The target is a thioredoxin family protein, a member of the group known for a redox-active pair of cysteines, and its sequence is MNVGIVFFGASWCRPCKAAWPLTQRMAEEFGVALDYVDVEYGDNRANDVTAIPTVRAYDEHGDMVAEIRGNVSQGQLDAFFGELS

The binder is a nanobody, a single antibody domain that mostly recognizes its target through three loops, CDR1 to CDR3. The starting design is QVQLVESGGGLVQAGGSLRLSCTASGRTFSIAAMAWFRQAPGKEREFLATVRWDSGSTYYMDSVKGRFTISRDKGKNTVYLQMDSLKPEDTAVYYCTAAAKGEPVIIYWGQGTQVTVSS

A model of the two together, with the target as the first chain:
């Protein structure tokens, strides 16, 4: 369970505003690193994102091991983080 | 659904200019932002510029700032990329995207248009 979490969003994205604090709380609870990436700021990790918010977990080799695409609810986050342990 | 149609690509000599257009169609969506990406042969896809639909605010990557200009025509649901002082390294397939307002925000991609800059 040596993973980093990336939250993909944008400042104008209403569902991102709701999902971000939920994701922060879960990352803190699980003791994992969390990055916020704005899809408008040219980070290459955002280049294949088709919905926001999107949450991805990457392992220590940089491979994606889990994703929530578009529908980031508490229930989705519970399942996502549960799969990482 | 939303369809994006890019146009304006082609062959141009170094130092020349091209203007790309991308029209978004679909009866039941509102645009939040549109953007341009490109992918050169053997390279990863690269973000270039974005424009927020309501405000017209723009953001550019440093690699194209000063040479490329993104603009939009809200009445035509069209985004443009004016490309000046073109270099051979600008050769790529250029893609437009549209972020549709909603929960979630869905990001649609065009099919791409080829730009080839010869020396």
């Amino acid at each position: 369970m040596n993973v980093g979490i990336v939250f993909f969003g944008a400042s104008w994205c209403r569902p991102c505003k709701a999902a971000w604090p939920l994701t922060q709380r879960m990352a803190e609870e699980f003791g994992v690193a969390l990055d916020y990436v704005d899809v408008e700021y040219g980070d290459n990790r955002a280049n294949d994102v088709t919905a926001i918010p999107t949450v991805r977990a990457y392992d220590e080799h940089g491979d994606m091991v889990a994703e929530i695409r578009g529908n980031v609810s508490q229930g989705q986050l519970d399942a996502f983080f549960g799969e990482l342990s | 659904q939303v369809q994006l149609v890019e146009s304006g690509g082609g062959l141009v000599q170094a130092g020349g200019s091209l203007r790309l257009s991308c029209t978004a169609s679909g009866r039941t969506f509102s645009i939040a932002a549109m953007a341009w990406f490109r992918q050169a042969p053997g390279k990863e896809r690269e973000f270039l510029a974005t424009v927020r639909w309501d405000s017209g605010s723009t953001y550019y990557m440093d690699s194209v700032k000063g040479r490329f200009t993104i603009s939009r025509d809200k009445g035509k649901n069209t985004v443009y990329l004016q490309m000046d002082s073109l270099k051979p390294e600008d050769t790529a397939v250029y893609y437009c995207t549209a972020a549709a307002k909603g929960e979630p925000v869905i990001i649609y991609w065009g099919q791409g248009t080829q730009v080839t800059v010869s020396s």

Residues are numbered sequentially along each chain. The site on the target includes W12, C13 and P15 around the cysteine motif, the 39 to 42 stretch with its acidic E40, N47, the loop from V49 to I52, and G70. In the starting design, CDR3 lies along W12 and the 49 to 52 loop, CDR2 faces E40, and framework residues reach N47 and G42. The best design so far serves as the template for each new trial. Structures and outcomes alike are computed here; nothing has been measured.

Problem: What is the net effect on binding when the template takes two swaps, T to S at position 50 in CDR2 and A to L at position 99 in CDR3?

Solution: A net gain in predicted binding, so this becomes the template. The binder's A99 touches the target's W12, and L99 still does, with a larger greasy side chain that probably covers the ring better. At position 50, T hydrogen-bonds to E40, while S uses its side chain to bond E40's backbone. The binder's I107 also gains V49, and Y59 loses E40. The two swaps can't be credited separately.

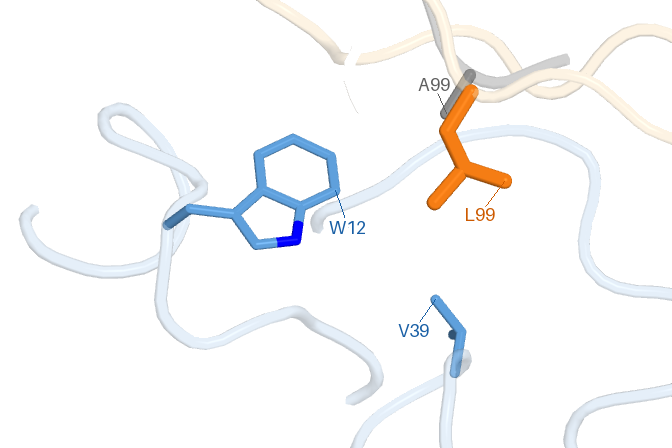
Close-up of A to L at position 99, old side chain gray, new one orange, and target residues W12 and V39 blue. In every panel, a dashed line is a polar contact in that particular model; the text counts only contacts that most of the models share.

Problem: Before I put L to N at position 99 and I to T at position 107 on the order sheet, both in CDR3, tell me: do they hurt binding to the target?

Solution: Yes, predicted binding suffers badly, and the template stays. L99 rests on the target's W12; I107 touches V49 and T50 and pairs backbone to backbone with T50. The variant's modelled pose is too uncertain to read new contacts. Both swaps bring polar groups to greasy positions, a likely part of the problem.

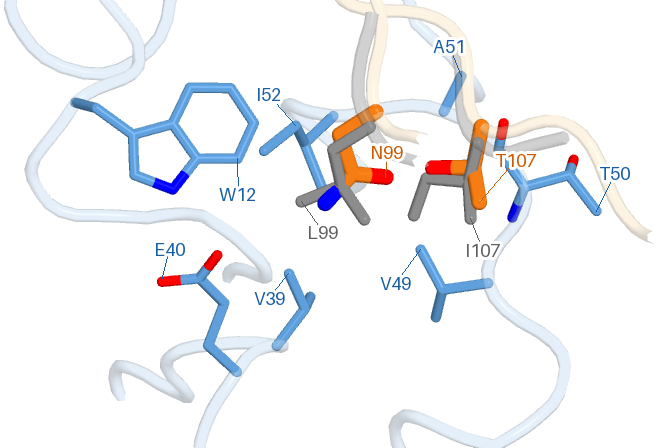
Close-up of I to T at position 107 and L to N at position 99, with target residues W12, V39, E40, V49, T50, A51 and I52.

Problem: Would one anticipate weaker binding than the template's from P to I at position 104 plus I to N at position 106, in the middle of CDR3?

Solution: Yes, weaker binding is predicted, and the template is kept. I104 still meets the target's G70, as P104 does. I106 has only slight contact with T50 and A51, whereas N106 forms a hydrogen bond with R69. Meanwhile the binder's E103 loses P15. The new polar bond apparently doesn't make up for what the pair disturbs.

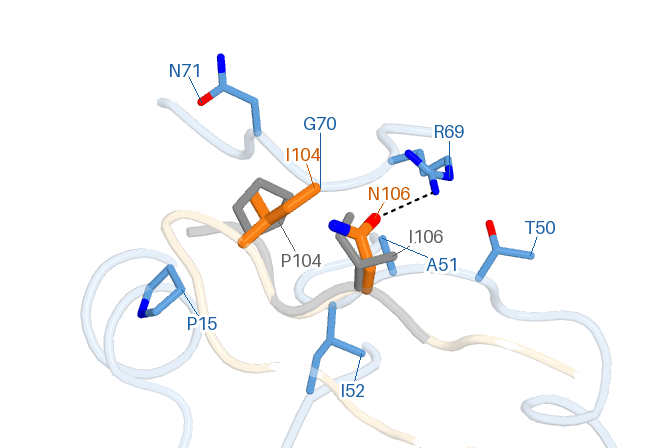
Close-up of P to I at position 104 and I to N at position 106, with target residues P15, T50, A51, I52, R69, G70 and N71.

Problem: Would the variant with L to F at position 99 and I to L at position 107 bind the target weaker than the template, or stronger?

Solution: Much weaker, by prediction, so the template doesn't change. Yet contacts grow: F99 touches V39 and I52 as well as W12, and L107 trades V49 for V39, A51 and I52 while keeping T50. The costs fall elsewhere, as the binder's A32 loses W12, R45 loses its backbone hydrogen bond to N47, and F47 loses G42. Perhaps the bulkier ring at 99 shifts the fit.

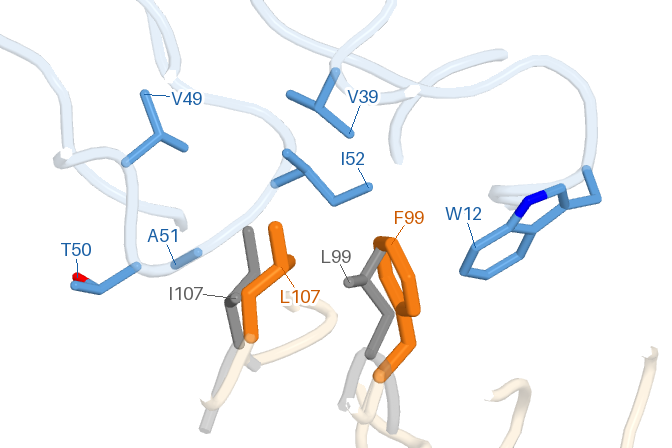
Close-up of I to L at position 107 and L to F at position 99, with target residues W12, V39, V49, T50, A51 and I52.

Problem: Is the variant with A to L at position 32 in CDR1 and I to L at position 107 a poorer binder of the target than the template?

Solution: Yes, a far poorer binder, according to the prediction, and the template stands. A32 is a small residue against the target's W12, and I107 sits on V49 and T50. No dependable pose emerges for the variant, so its contacts can't be compared. The extra bulk of L32 may be hard to fit beside W12, but L107 changes at the same time.

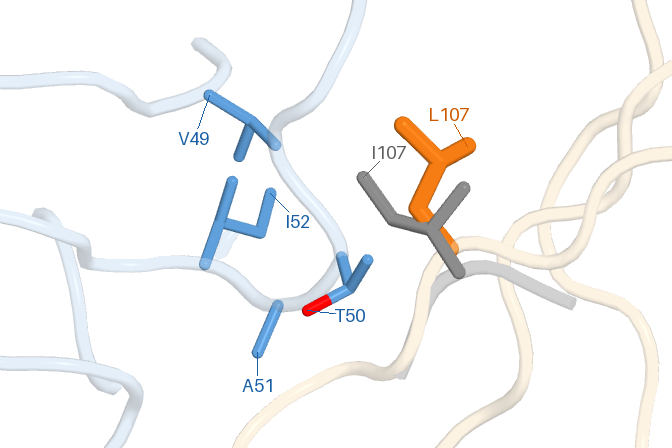
Close-up of I to L at position 107, with target residues V49, T50, A51 and I52.

Problem: What is the net effect on binding when I to V at position 107 is the only swap made to the template?

Solution: A net loss in predicted binding, so the template remains. V107 keeps every contact listed for I107: V49, T50 and the backbone pairing with T50. What differs is size, since V is one carbon shorter. A slightly looser greasy fit is the plausible reason.

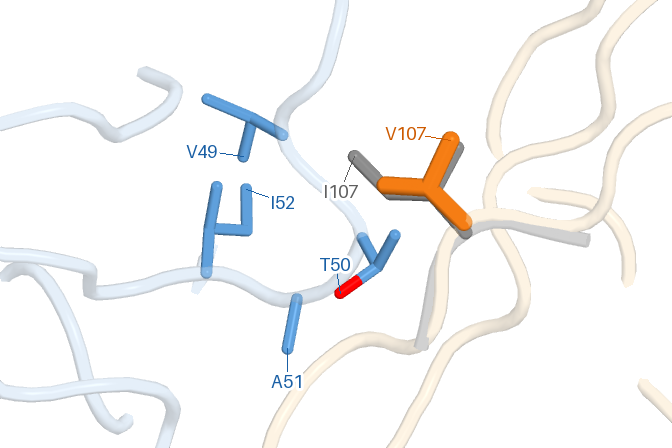
Close-up of I to V at position 107, with target residues V49, T50, A51 and I52.

Problem: Before I put K to R at position 101 in CDR3 on the order sheet, tell me: does it hurt binding to the target?

Solution: No, it is predicted to help, and R101 joins the template. Neither K101 nor R101 holds a steady contact with the target, and both are positively charged. The contacts don't explain this gain.

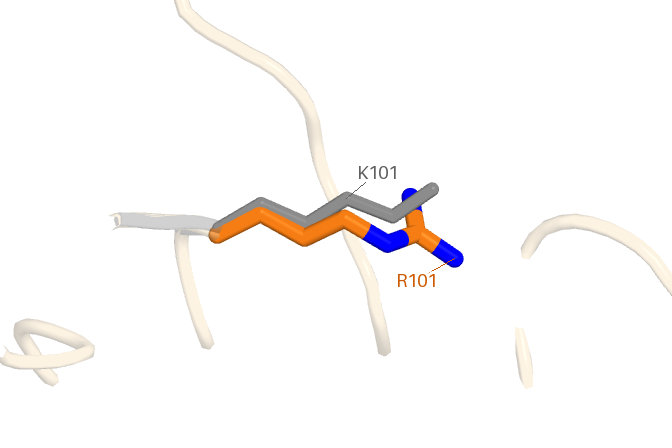
Close-up of K to R at position 101, with no target residue near enough to be drawn.

Problem: With R101 now in the template, would one anticipate weaker binding from I to V at position 107?

Solution: Yes, weaker binding is predicted in this background too, and I107 stays in the template. V107 keeps T50 and the backbone pairing but loses the target's V49. That fits the idea that the shorter side chain fills this spot less well.

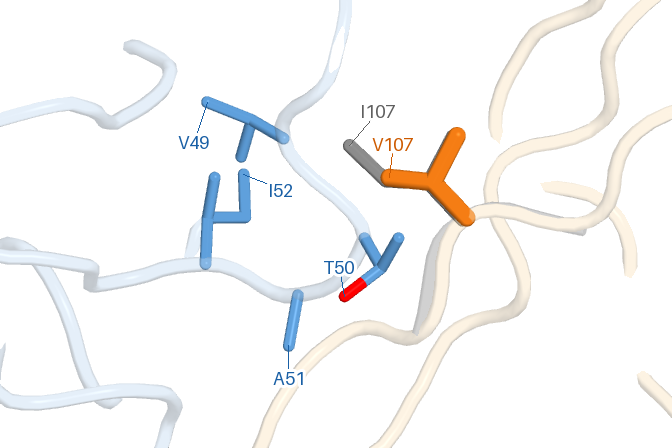
Close-up of I to V at position 107 in the R101 background, with target residues V49, T50, A51 and I52.

Problem: Would the variant with Y to W at position 59, at the edge of CDR2, bind the target weaker than the template, or stronger?

Solution: Probably neither; the prediction is roughly equal, and the template keeps Y59. Both Y59 and W59 rest against the target's Y41. One aromatic ring seems to do the job about as well as the other.

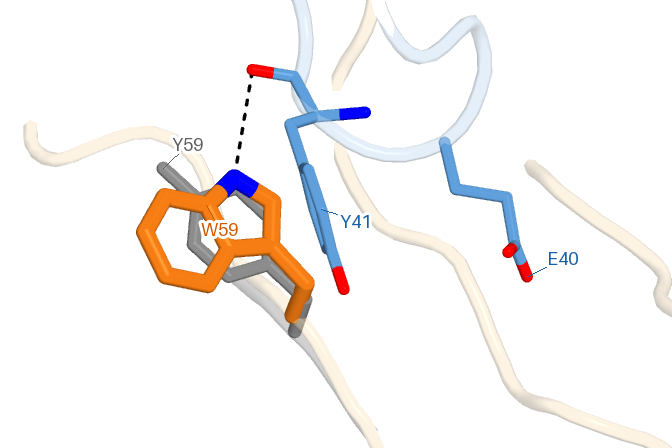
Close-up of Y to W at position 59, with target residues E40 and Y41.

Problem: Is the variant with Y to H at position 59 and I to S at position 107 a poorer binder of the target than the template?

Solution: Yes, a far poorer one by prediction, and the template carries on. Y59 covers Y41, and I107 covers V49 and T50. The model settles on no trustworthy pose for the variant. S107 is small and polar where I107 is greasy, which probably hurts, though H59 may contribute.

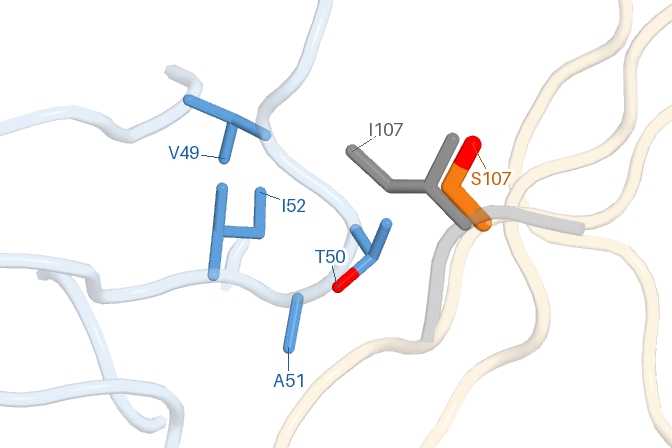
Close-up of I to S at position 107, with target residues V49, T50, A51 and I52.

Problem: What is the net effect on binding when the template takes L to P at position 99 and I to L at position 107?

Solution: A large net loss in predicted binding; the template holds. P99 still touches the target's W12, and the binder's R101 now does too. L107 gives up V49 but reaches V39, A51 and I52, keeping T50 and its backbone pairing. These contacts don't account for so large a drop.

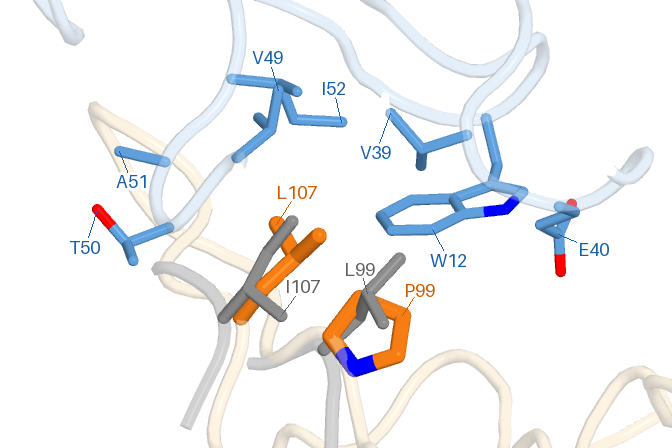
Close-up of I to L at position 107 and L to P at position 99, with target residues W12, V39, E40, V49, T50, A51 and I52.

Problem: Before I put V to A at position 105 and I to F at position 107 on the order sheet, tell me: do they hurt binding to the target?

Solution: Yes, predicted binding suffers, and the template is unchanged. V105 touches W12, C13 and I52; the smaller A105 loses C13 but keeps its backbone pairing with I52. F107 keeps I107's contacts and adds V39, while the binder's F47 loses E40. The lost bulk at 105 may matter, but the trial doesn't separate the swaps.

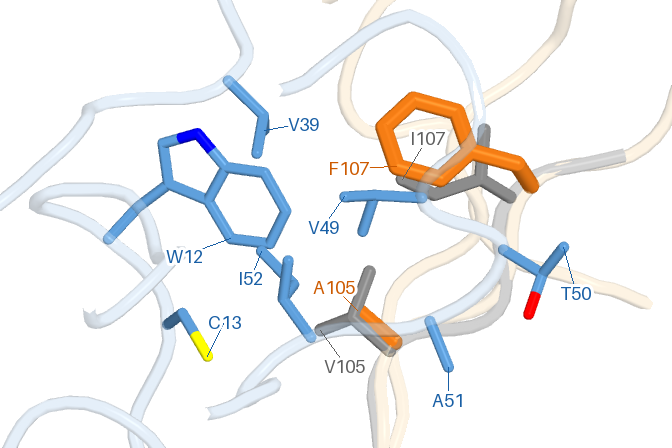
Close-up of V to A at position 105 and I to F at position 107, with target residues W12, C13, V39, V49, T50, A51 and I52.

Problem: Would one anticipate weaker binding than the template's from G to L at position 102 together with I to A at position 107?

Solution: Yes, much weaker binding is predicted, and the template stays put. G102 has only faint contact with the target's P15, while I107 covers V49 and T50. The variant yields no reliable pose. A107 has far less greasy surface to offer, a likely cost, and L102 adds bulk near P15.

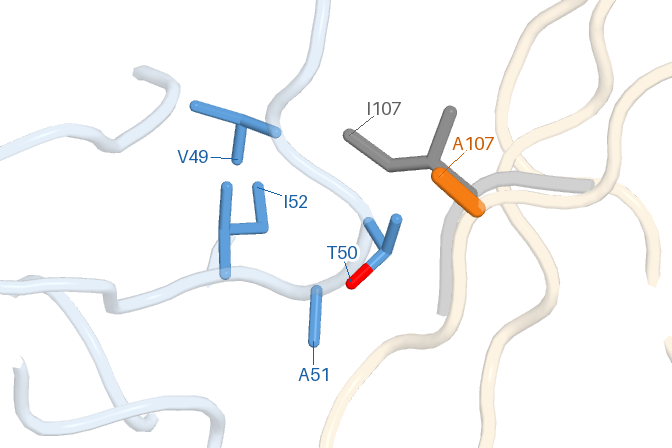
Close-up of I to A at position 107, with target residues V49, T50, A51 and I52.

Problem: Would the variant with D to S at position 54 and S to D at position 55, both in CDR2, bind the target weaker than the template, or stronger?

Solution: Stronger, the prediction says, and both swaps enter the template. Neither position steadily touches the target before or after, and the overall charge is the same because the two residues simply trade places. The binder's A33 gains contact with E40, but that hardly explains the result.

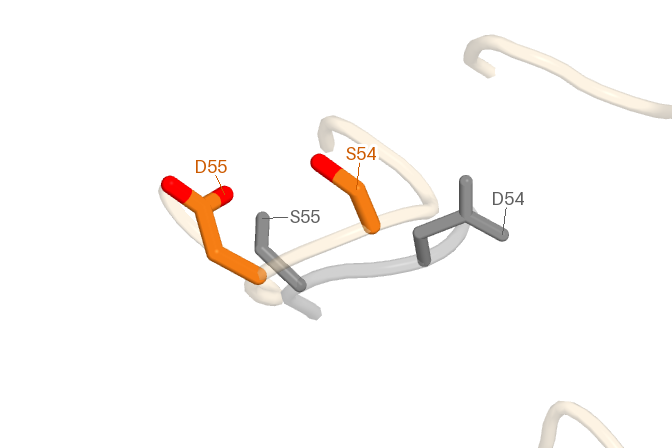
Close-up of D to S at position 54 and S to D at position 55, with no target residue near enough to be drawn.

Problem: Is the variant with R to N at position 52 and Y to L at position 59 a poorer binder of the target than the template?

Solution: Yes, a far poorer binder is predicted, so the template is retained. R52 forms a salt bridge with the target's E40 and lies on W12; N52 has only a trace of the W12 contact. L59 still meets Y41. The binder's A33 and S50 lose E40, and F37 loses N47. Losing the positive charge opposite E40 is the likeliest cause, though L59 could share the blame.

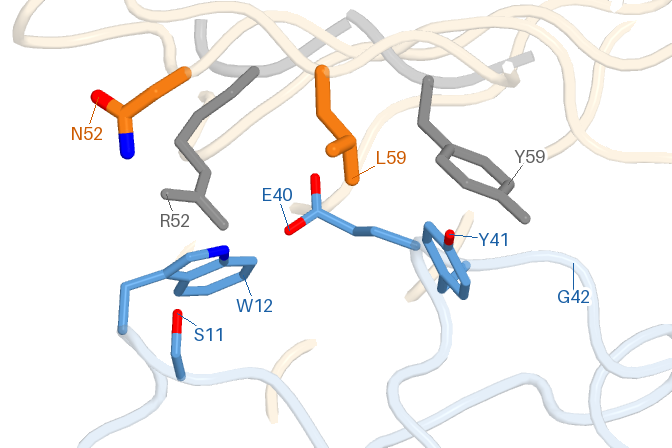
Close-up of R to N at position 52 and Y to L at position 59, with target residues S11, W12, E40, Y41 and G42.

Problem: What is the net effect on binding when the template takes S to N at position 50 and V to L at position 105?

Solution: A large net loss in predicted binding, and the template survives intact. S50 bonds to E40's backbone, and V105 fits against W12, C13 and I52. No pose of the variant is firm enough to show what replaces those contacts. Both new side chains are larger, so crowding is possible.

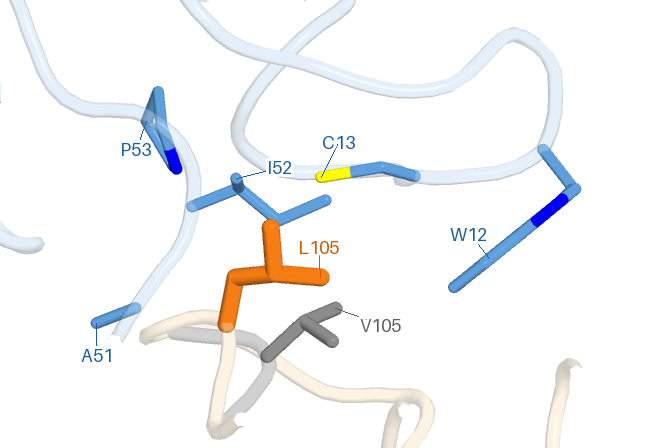
Close-up of V to L at position 105, the variant laid onto the earlier design's pose, with target residues W12, C13, A51, I52 and P53.

Problem: Before I put L to V at position 99 and I to N at position 107 on the order sheet, tell me: do they hurt binding to the target?

Solution: Yes, predicted binding suffers heavily, and the template keeps L99 and I107. Those residues cover W12 and the V49 and T50 pair, respectively. The variant's pose is again too unsure to interpret. Polar N107 in a greasy spot is a reasonable suspect, with the shorter V99 a possible accomplice.

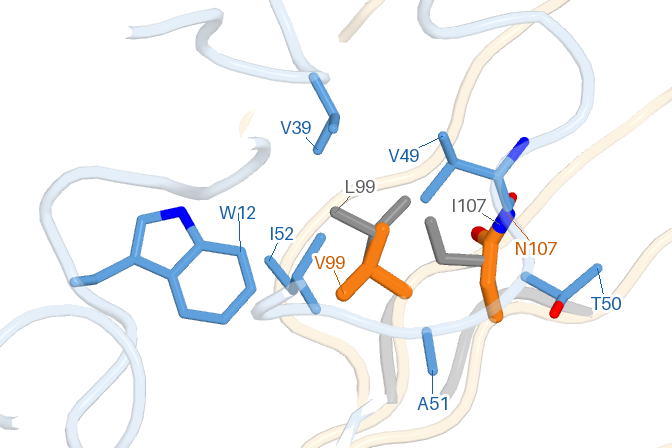
Close-up of I to N at position 107 and L to V at position 99, the variant laid onto the earlier design's pose, with target residues W12, V39, V49, T50, A51 and I52.

Problem: Would one anticipate weaker binding than the template's from P to Q at position 104 alone?

Solution: Yes, far weaker binding is predicted, and P104 stays. P104 touches the target's A51 and G70; Q104 keeps only G70. The binder's E103 loses P15, while R45 gains a side-chain hydrogen bond to N47's backbone. Polar Q is probably a poorer match for A51 than greasy P.

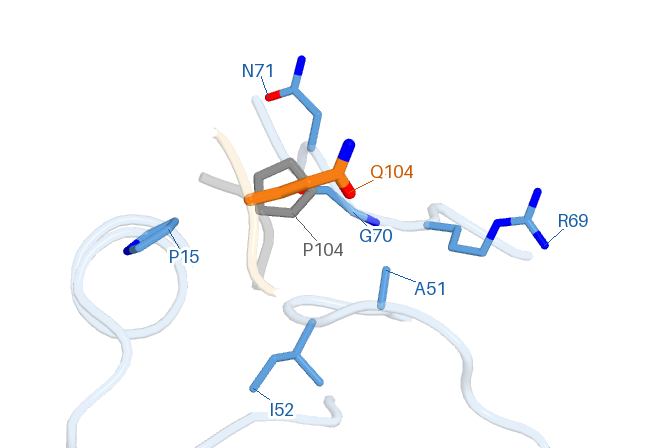
Close-up of P to Q at position 104, with target residues P15, A51, I52, R69, G70 and N71.

The overall best is therefore the template carrying S50, S54, D55, L99 and R101, predicted to bind far better than the starting design: QVQLVESGGGLVQAGGSLRLSCTASGRTFSIAAMAWFRQAPGKEREFLASVRWSDGSTYYMDSVKGRFTISRDKGKNTVYLQMDSLKPEDTAVYYCTALARGEPVIIYWGQGTQVTVSS

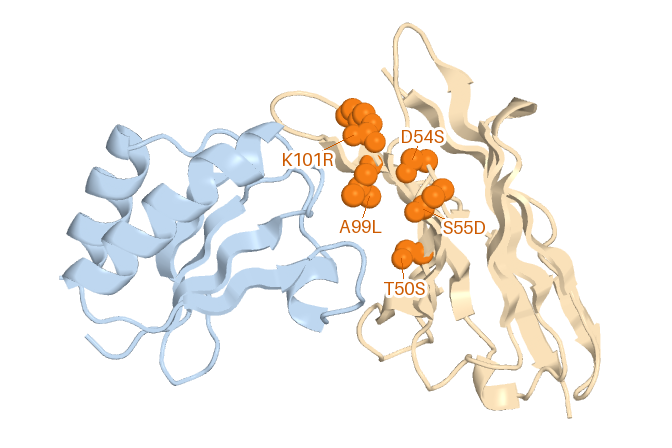
The whole final complex, target pale blue and binder pale orange, with the side chains that differ from the start shown as orange spheres.

What does this target want from a binder? The predictions favor a greasy CDR3 with closely matched shapes. Position 107 wants I, against V49 and T50: V alone loses twice, and every other residue tried there loses too, though always with a partner swap. Position 104 wants P, since Q alone is far worse. Position 105 appears to want V, with A and L both losing in pairs. At 99, L does well over W12, but its gain arrives with S50, and the losses of N, F, P and V are all shared with changes at 107.

In CDR2, the predictions favor keeping a positive R52 opposite E40 and an aromatic ring at 59, where Y and W look equivalent. A small S50 that can hydrogen-bond to E40's backbone suits the site. Small residues at 32 and 102 look safer than L, although neither was tested alone.

Avoid polar side chains at 107 and 104, and don't assume that more contacts mean better predicted binding: L107 reaches more of the target and still loses in company. The gains from R101 and the S54 and D55 pair are worth keeping, but with no direct contacts behind them, they offer no clear rule.